# Reshaping a nanobody against a flatworm complex I subunit

The surface covered by this nanobody was a helical face, where lysines and arginines stood beside a patch of nonpolar side chains. It belonged to a subunit region of electron transport chain complex I from Platyhelminthes, the flatworms.

Target sequence: MQAFKKILKALYNRILKVVALMPEEAAYRKHTTAVVQSRLQAVSTIQDINKLEEAIDCGQIEEVIVQAQREYDLARSMLKYKPWEPLIEVAPPKQWKWPI

Starting nanobody: DVQLVESGGGLVQPGGSLRLSCAASGRTSSDYATGWFRQAPGKEREFVVAILDDIPMYDAVSLEGRFTISRDNAKNTVYLQINSLRPEDTAVYYCASDLEDGGDFVDDEKVYAYWGQGTLVTVSS

The two are predicted to dock like this:
Amino acid sequence: MQAFKKILKALYNRILKVVALMPEEAAYRKHTTAVVQSRLQAVSTIQDINKLEEAIDCGQIEEVIVQAQREYDLARSMLKYKPWEPLIEVAPPKQWKWPI
Amino acid sequence: DVQLVESGGGLVQPGGSLRLSCAASGRTSSDYATGWFRQAPGKEREFVVAILDDIPMYDAVSLEGRFTISRDNAKNTVYLQINSLRPEDTAVYYCASDLEDGGDFVDDEKVYAYWGQGTLVTVSS
Repeated sequence: MQAFKKILKALYNRILKVVALMPEEAAYRKHTTAVVQSRLQAVSTIQDINKLEEAIDCGQIEEVIVQAQREYDLARSMLKYKPWEPLIEVAPPKQWKWPI
Repeated sequence: DVQLVESGGGLVQPGGSLRLSCAASGRTSSDYATGWFRQAPGKEREFVVAILDDIPMYDAVSLEGRFTISRDNAKNTVYLQINSLRPEDTAVYYCASDLEDGGDFVDDEKVYAYWGQGTLVTVSS
């Protein structure tokens, strides 16, 4: 528990760096940046762990760290997969596909 | 004072694997962060991966799962497994330890207190 501030700050900063590589208009980038910046401020200013857990409102600090790690993994996956880019729709002839 | 010794570098063929070790001796901080950086010939040193406690902090995109970091707390050693080695992985690999207070960016080499001397990885056929 003594290192929770450094762990959370490191994870949140990594998330911010990953989402900053996404287009500025991507909804995920905008939402994630806002949430992570708010939580970074809370981690930086709140010393009492119980009050910090209340301010983040996502369970115990250990659960918050796991959630941050999962969010970091998701952000990296989204950067690789790039779901914000339009699909290039090249339909082969006679392809069966669901109505567009 | 902390001393870091990297080992495990060497000459390897493309597609091969290496496991680098970063053994720490002396007194370490309780938050126990370790980062790996590399410097290819004629290039600036670049961040590879870090581990903070037991949580890996990979580079965002460029290493795509070929690098795996782990820690053995009993041996006070951090490992970097490098798979599917490519010629562009040729570099001197450095480990760095112990983020300073206020060092929130694990990929910023200036925030690490201790550094090893490096281990050379050469990838050639």

All structures and effects on binding described here were computed, and none was measured. Residues are numbered sequentially along each chain, without an antibody numbering scheme.

In the starting model, the binder's CDR2 loop laid L52, I55 and M57 across target I7, A10 and L11, while Y58 rested against target R76. From CDR3, D104 and F105 met target N13, and D107 formed salt bridges with target R14 and K17. In CDR1, D31 paired with target K6. Each round made changes to the template, meaning the best design up to that point, and was judged against it.

## Round 1: Y32R/F105D/A113P

Y32R/F105D/A113P was predicted to be advantageous and became the template. In CDR3, F105 had only leaned against target N13. Aspartate kept that contact, reached K17 and formed salt bridges with R14 and K17, while binder D53 gained contact with target I7. Positions 32 and 113 had no lasting contact with the target before or after. An acid beside basic residues was the likeliest source of the gain, although the three changes were not separated.

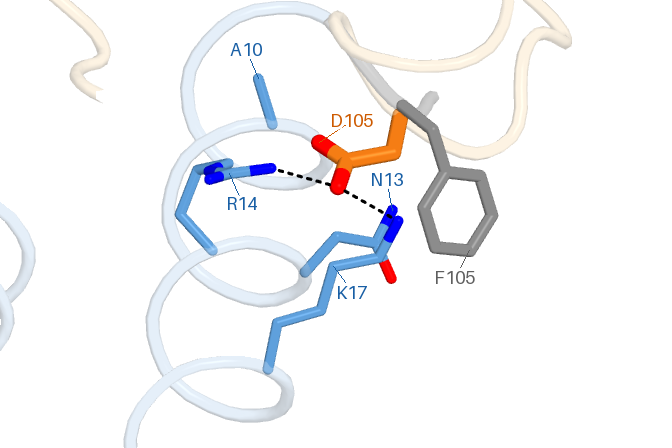
F105D near target N13, R14 and K17, with the old side chain in gray, the new one in orange and target residues in blue. Dashes in these pictures mark polar contacts in a single prediction; the text follows the consensus of the predictions, so the two can differ.

## Round 2: R32D/D105F/D107G

The prediction for R32D/D105F/D107G was severely damaging, and the variant could not be placed reliably on the target. R32 had made no stable contact, but D105 and D107 had each paired with target R14 and K17. Neither phenylalanine nor glycine carries a charge, so stripping the acids from this part of CDR3 probably accounted for much of the loss.

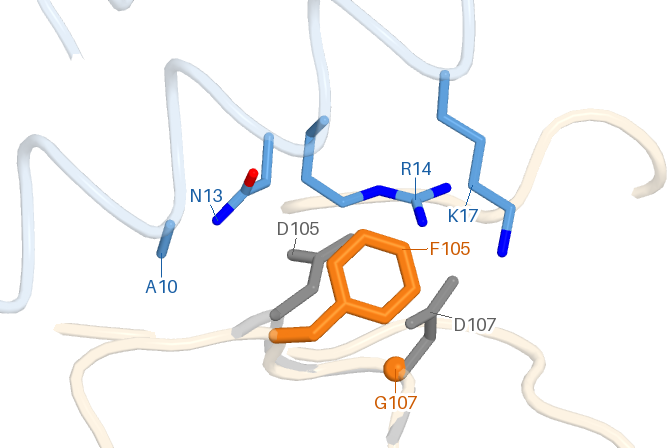
D105F and D107G beside target N13, R14 and K17.

## Round 3: D53E/I55L/D105S

D53E/I55L/D105S was predicted to be damaging. In CDR2, E53 touched target I7 as aspartate had, while L55 kept Q69 but traded I7 for L11. Serine at 105, short and neutral, held none of the aspartate's contacts, and binder D31 lost a contact with target A3. The missing salt bridges offered the simplest explanation, though the CDR2 changes may have contributed.

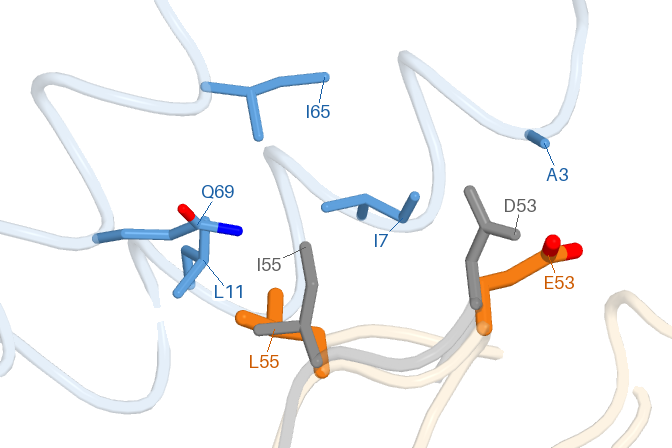
I55L and D53E near target I7, L11 and Q69.

## Round 4: I55S/M57I/D105N

With I55S/M57I/D105N, the predicted effect was heavily damaging, and no dependable binding arrangement emerged. I55 had rested against target I7 and Q69, and M57 had stretched across A10, L11 and R14. Serine offers little nonpolar surface, isoleucine lacks methionine's flexible reach, and asparagine mimics aspartate's shape without its charge. Any of these could have mattered.

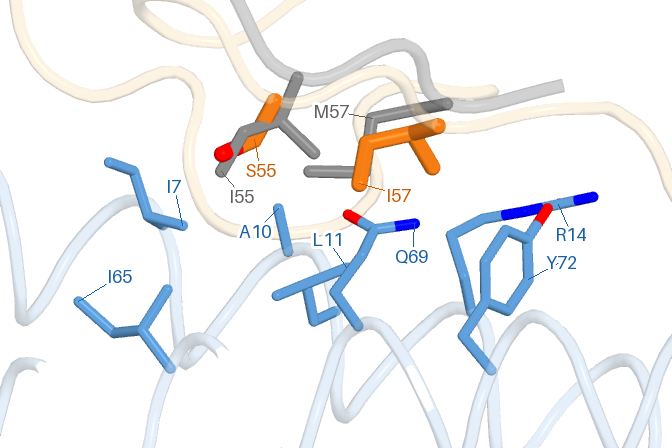
M57I and I55S among target I7, A10, L11, R14 and Q69.

## Round 5: D107E

On its own, D107E was predicted to be damaging. Glutamate still formed salt bridges with target R14 and K17, but its close contact shifted from K17 to R14. Nearby, binder D105 lost its bridge to R14 and its snug fit against K17, and D31 left target A3. Because the charge was unchanged, the extra methylene presumably fitted this site less well.

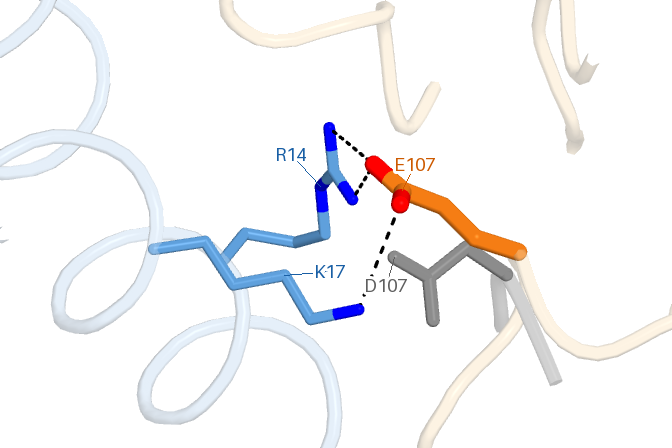
D107E next to target R14 and K17.

## Round 6: D105L

The single change D105L was predicted to be strongly damaging, leaving the complex too uncertain to read. Aspartate had touched target N13 and paired with R14 and K17, whereas leucine is similarly branched but nonpolar. This round isolated position 105 and suggested that its negative charge mattered, in keeping with the earlier variants carrying phenylalanine, serine or asparagine.

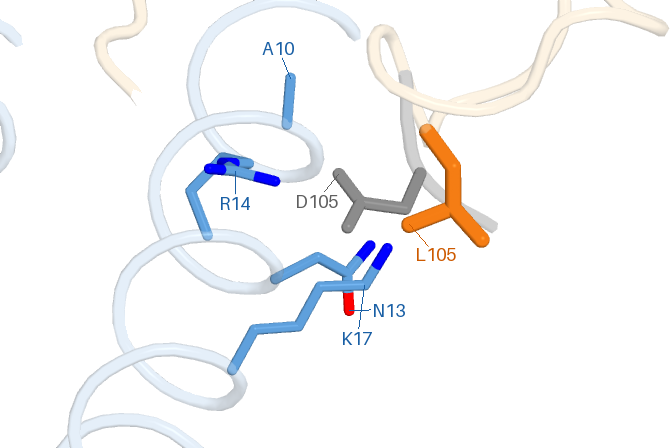
D105L facing target N13, R14 and K17.

## Round 7: I55V/Y58F/L99Y

I55V/Y58F/L99Y was predicted to be tolerated, with no clear gain, so the template stayed. V55 kept target I7 and Q69 and added L11. F58 retained the contact with target R76 and the backbone hydrogen bonds to R14 and Y72, which suggested that the tyrosine hydroxyl was dispensable. In CDR3, Y99 kept leucine's backbone hydrogen bond to target K6.

Binder D105 loosened from R14 and K17 just as in round 5, so that loosening alone was unlikely to explain the cost of D107E.

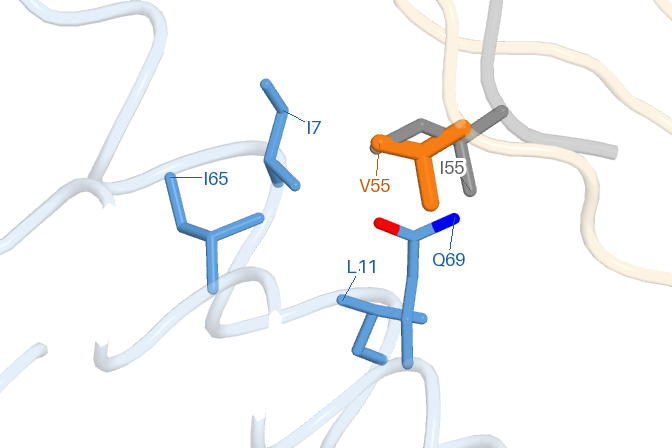
I55V beside target I7, L11 and Q69.

## Round 8: M57P/Y58K/D105F

A large damaging effect was predicted for M57P/Y58K/D105F, whose position on the target remained unresolved. Proline removed the long side chain that had covered target A10, L11 and R14, and it also constrains the backbone. Lysine put a positive charge where a ring had met target R76. With the acid at 105 gone too, the loss could not be assigned to one change.

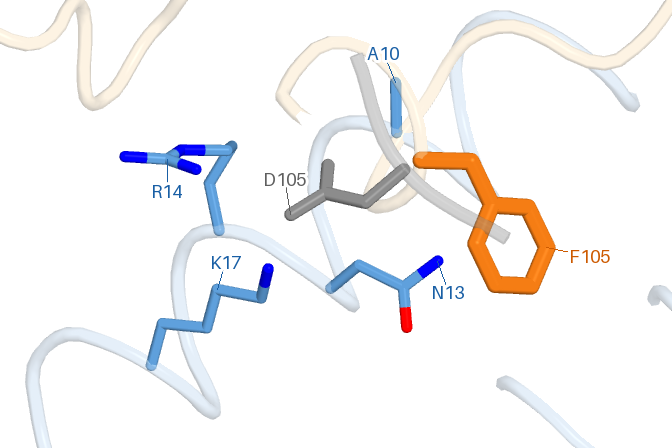
D105F overlaid on the template's pose, near target N13, R14 and K17.

## Round 9: L52V/Y58Q/D107Q

L52V/Y58Q/D107Q was predicted to be very damaging and gave no trustworthy complex. Valine shortened a side chain that had lain against target K6 and I7. Glutamine replaced both the ring beside target R76 and the acid paired with R14 and K17. It can form hydrogen bonds, but offers neither an aromatic face nor a charge, which may explain the result.

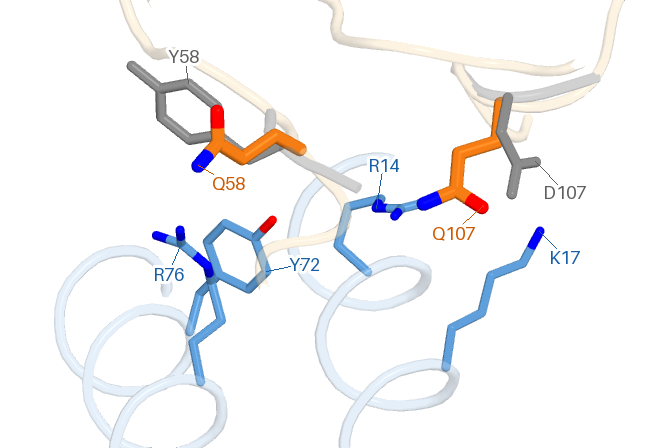
Y58Q and D107Q superimposed on the template's pose, with target R14, K17, Y72 and R76.

## Round 10: D104S

D104S was predicted to be tolerated, leaving the design about level with the template, which was kept. The backbone hydrogen bond between D104 and target N13 gave way to a faint touch, and the contacts of binder D31 with target A3 and binder D105 with target K17 weakened or vanished. Unlike its neighbor at 105, this aspartate had formed no salt bridge, which probably made it easier to spare.

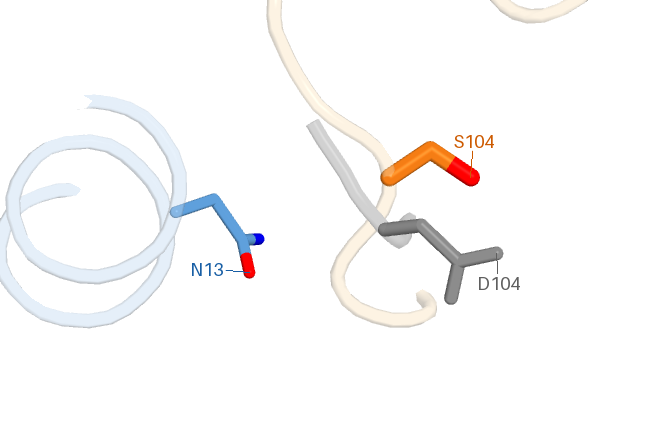
D104S alongside target N13.

## Round 11: D59E/D104N/D107Y

For D59E/D104N/D107Y, the prediction was sharply damaging, with no well-defined placement. D59 in CDR2 had only grazed target R14, and the acid at 104 had already appeared expendable. Suspicion therefore fell mainly on D107Y, which put a bulky neutral ring in place of the partner of target R14 and K17, though it was not tested alone.

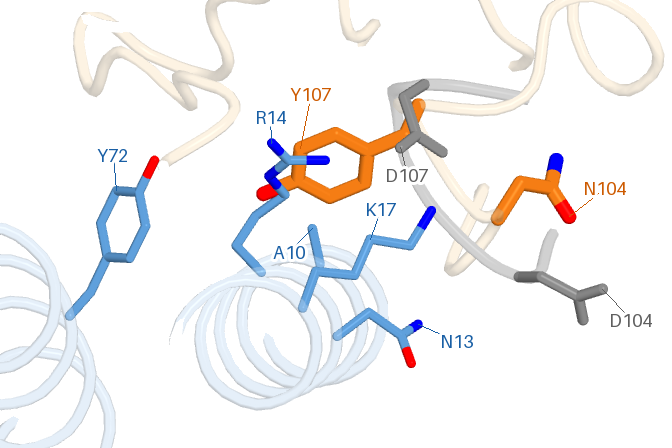
D107Y and D104N set onto the template's pose, near target N13, R14 and K17.

## Round 12: L52F/Y58L/V106F

L52F/Y58L/V106F was predicted to be highly damaging, and its contacts could not be read with confidence. L52 had fitted against target K6 and I7, and V106 in CDR3 had just brushed A10 and R14. Phenylalanine may have crowded either site. Meanwhile, leucine at 58 gave up the flat ring beside target R76, a surface well suited to arginine.

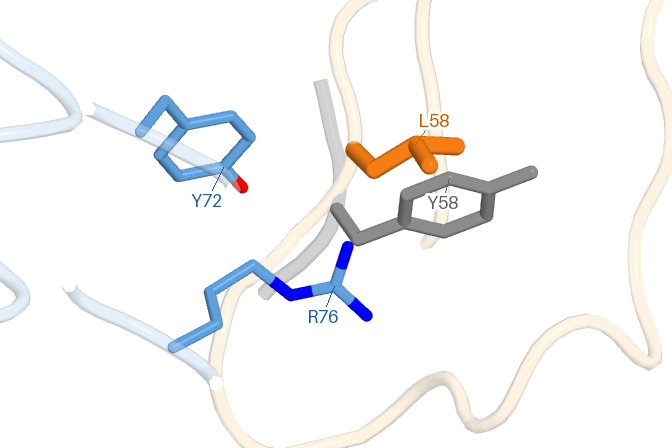
Y58L next to target Y72 and R76.

## Round 13: D59S/D101Q/D104P

The combination D59S/D101Q/D104P was predicted to be damaging, and the modelled placement was unreliable. D59 and D101 had only skimmed target R14 and K6, while D104 had shared a backbone hydrogen bond with N13. Such light contacts did not explain the result well. Losing several negative charges near a basic surface, or stiffening CDR3 with proline, may have been responsible.

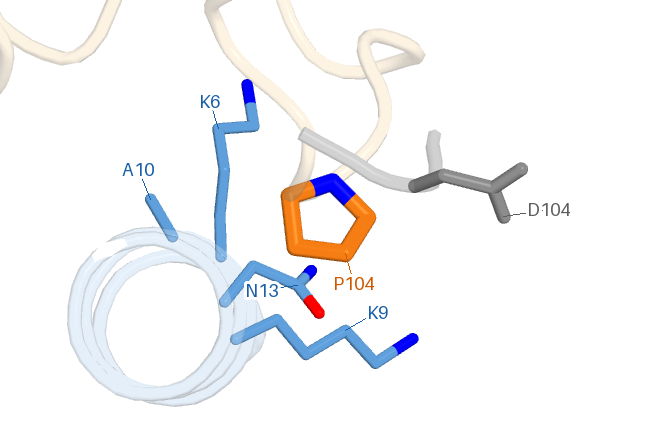
D104P laid over the template's pose, with target K6, K9, A10 and N13.

## Round 14: Y58R/D59S/L99N

Y58R/D59S/L99N was predicted to be severely damaging, with no convincing fit to the target. Arginine replaced the ring against target R76, and serine removed an acid at the edge of R14, so this stretch of CDR2 became more positive opposite like charges. Repulsion was a plausible cause. The effect of asparagine at 99, where leucine had made a backbone hydrogen bond to target K6, could not be separated out.

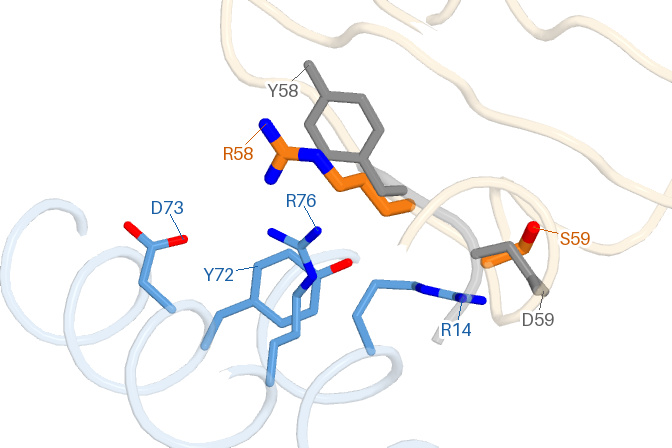
Y58R and D59S overlaid on the template's pose, near target R14, Y72 and R76.

## Round 15: I55H

By itself, I55H was predicted to be damaging. Histidine kept target I7 but lost Q69, while binder L52 slipped from target K6 and D31 from A3. A flat, polar ring seemed to suit this largely nonpolar site less well than the compact, branched side chains of isoleucine and valine.

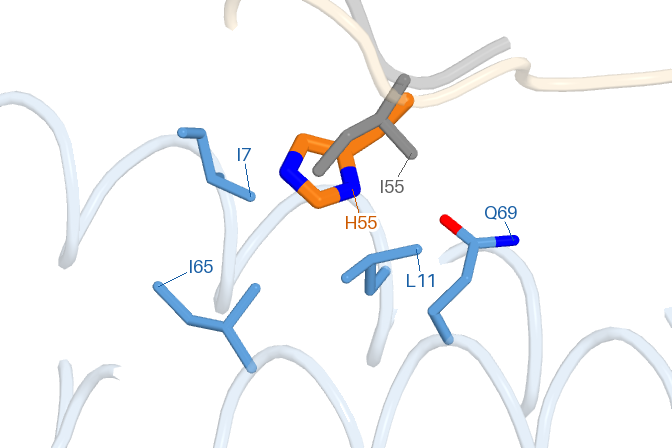
I55H among target I7, L11 and Q69.

## Round 16: D104S/D105F/V106S

The predicted effect of D104S/D105F/V106S was strongly damaging, and the binder found no settled position. D104S had been tolerated alone, and V106 had made only glancing contact with target A10 and R14. That left the loss of D105's salt bridges to R14 and K17 as the leading explanation, consistent with round 6.

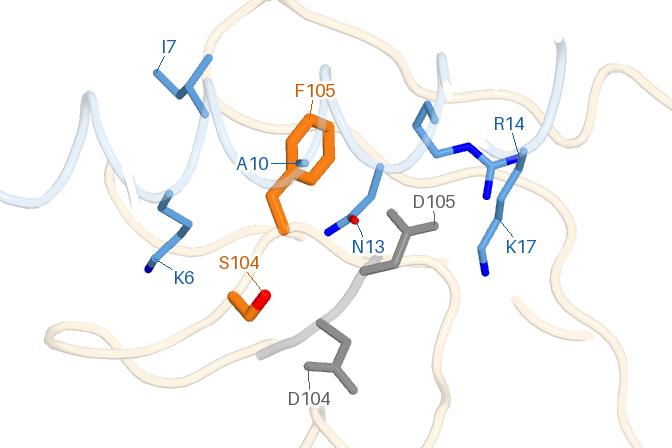
D105F and D104S superimposed on the template's pose, with target A10, N13, R14 and K17.

## Round 17: P56R/L99R/D104Y

P56R/L99R/D104Y was predicted to be advantageous and was carried forward as the new template. Y104 exchanged the backbone hydrogen bond to target N13 for contact with K9 and A10, where a ring can cover a lysine's carbon chain and an alanine's methyl group. R99 preserved the backbone hydrogen bond to target K6. In CDR2, P56 had grazed target Q69 and Y72, and arginine grazed only Y72.

Elsewhere, binder I55 gained target L11, D31 lost A3, and D105 gave up its bridge to R14 and its close fit against K17. The tyrosine's new contacts were an appealing explanation, but no variant isolated them.

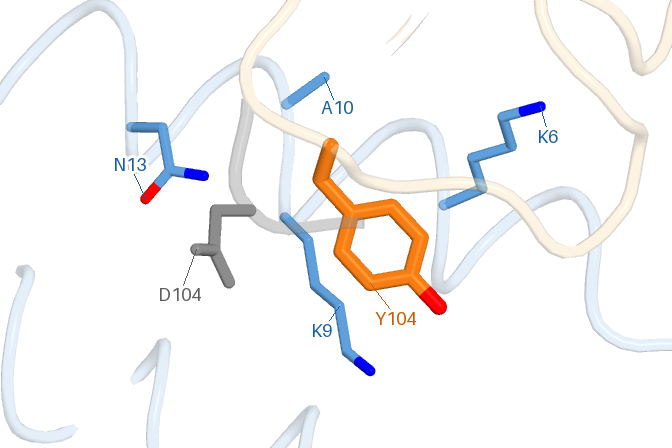
D104Y beside target K6, K9, A10 and N13.

## Round 18: A33T

A33T was predicted to be advantageous and joined the template. This CDR1 position lay at the fringe of target K6 with either side chain, and the only other difference was that binder D53 lost contact with target I7. The contacts did not explain the gain, although threonine may have helped to support the surrounding loops.

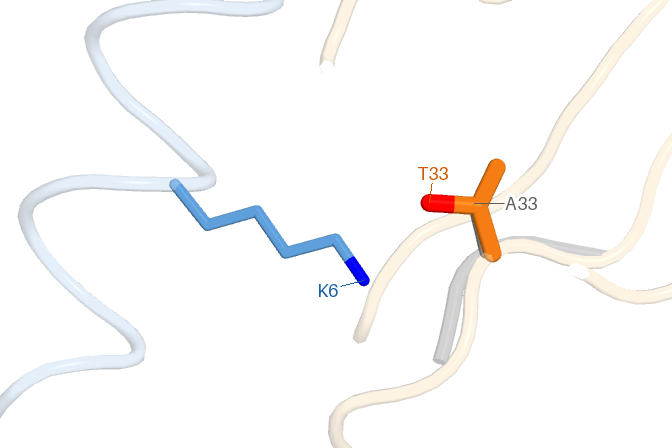
A33T near target K6.

## Round 19: V111T

V111T was predicted to be tolerated, with essentially no net effect, and was not kept. Neither valine nor the similarly shaped threonine made lasting contact with the target from this CDR3 position. Binder I55 lost contact with target I7, at no evident cost.

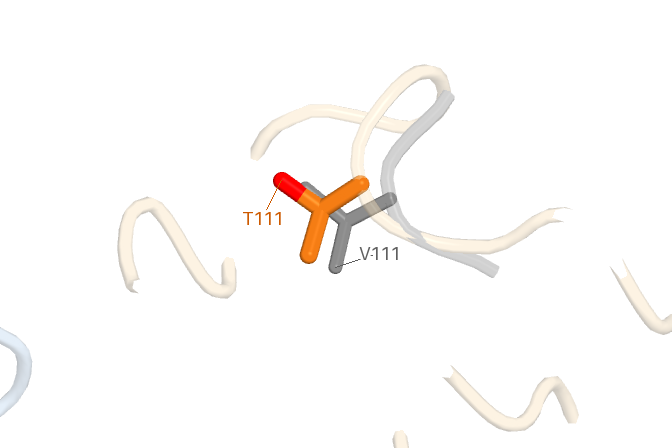
V111T, with no target residue close enough to be drawn.

## The resulting design

The best design overall came from round 18 and carried Y32R/A33T/P56R/L99R/D104Y/F105D/A113P. It was predicted to bind far better than the starting nanobody, although its modelled interface was only moderately confident.

Final nanobody: DVQLVESGGGLVQPGGSLRLSCAASGRTSSDRTTGWFRQAPGKEREFVVAILDDIRMYDAVSLEGRFTISRDNAKNTVYLQINSLRPEDTAVYYCASDREDGGYDVDDEKVYPYWGQGTLVTVSS

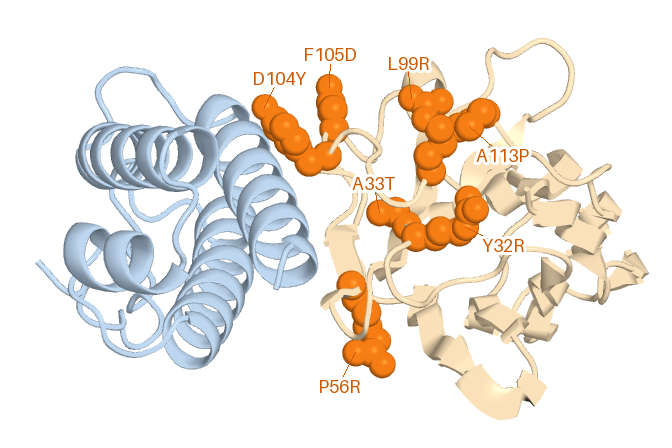
The whole final complex, with the target in pale blue, the binder in pale orange and side chains that differ from the start as orange spheres.

## What this target wants from a binder

Above all, the predictions favored aspartates at binder positions 105 and 107, facing the target's basic patch. In the final model, D107 bridged R14 and K17, while D105 bridged K17 and hydrogen-bonded to N13. Every variant that neutralized either acid fared worse, and even glutamate at 107 was costly. Position 104 was more permissive, and the favored design had a tyrosine there, covering target K9, A10 and N13.

In CDR2, the predictions favored nonpolar L52, I55 and M57 over target I7, A10 and L11, with valine acceptable at 55, and tyrosine or phenylalanine at 58 against target R76. The evidence for 52, 57 and 58 came only from combined changes. Target K6 was held by a salt bridge from binder D98 and backbone hydrogen bonds with D31, R99 and E100, and position 99 accepted quite different side chains. At the other edge, framework residues S62 and L63 met target R76, L79 and K80. Threonine was preferred to alanine at binder position 33, for reasons that remained unclear.

The predictions argued against removing the charge at 105 or 107, lengthening the acid at 107 and placing polar side chains at 55. More tentatively, they also disfavored giving up the ring at 58 or adding bulk at 52 and 106.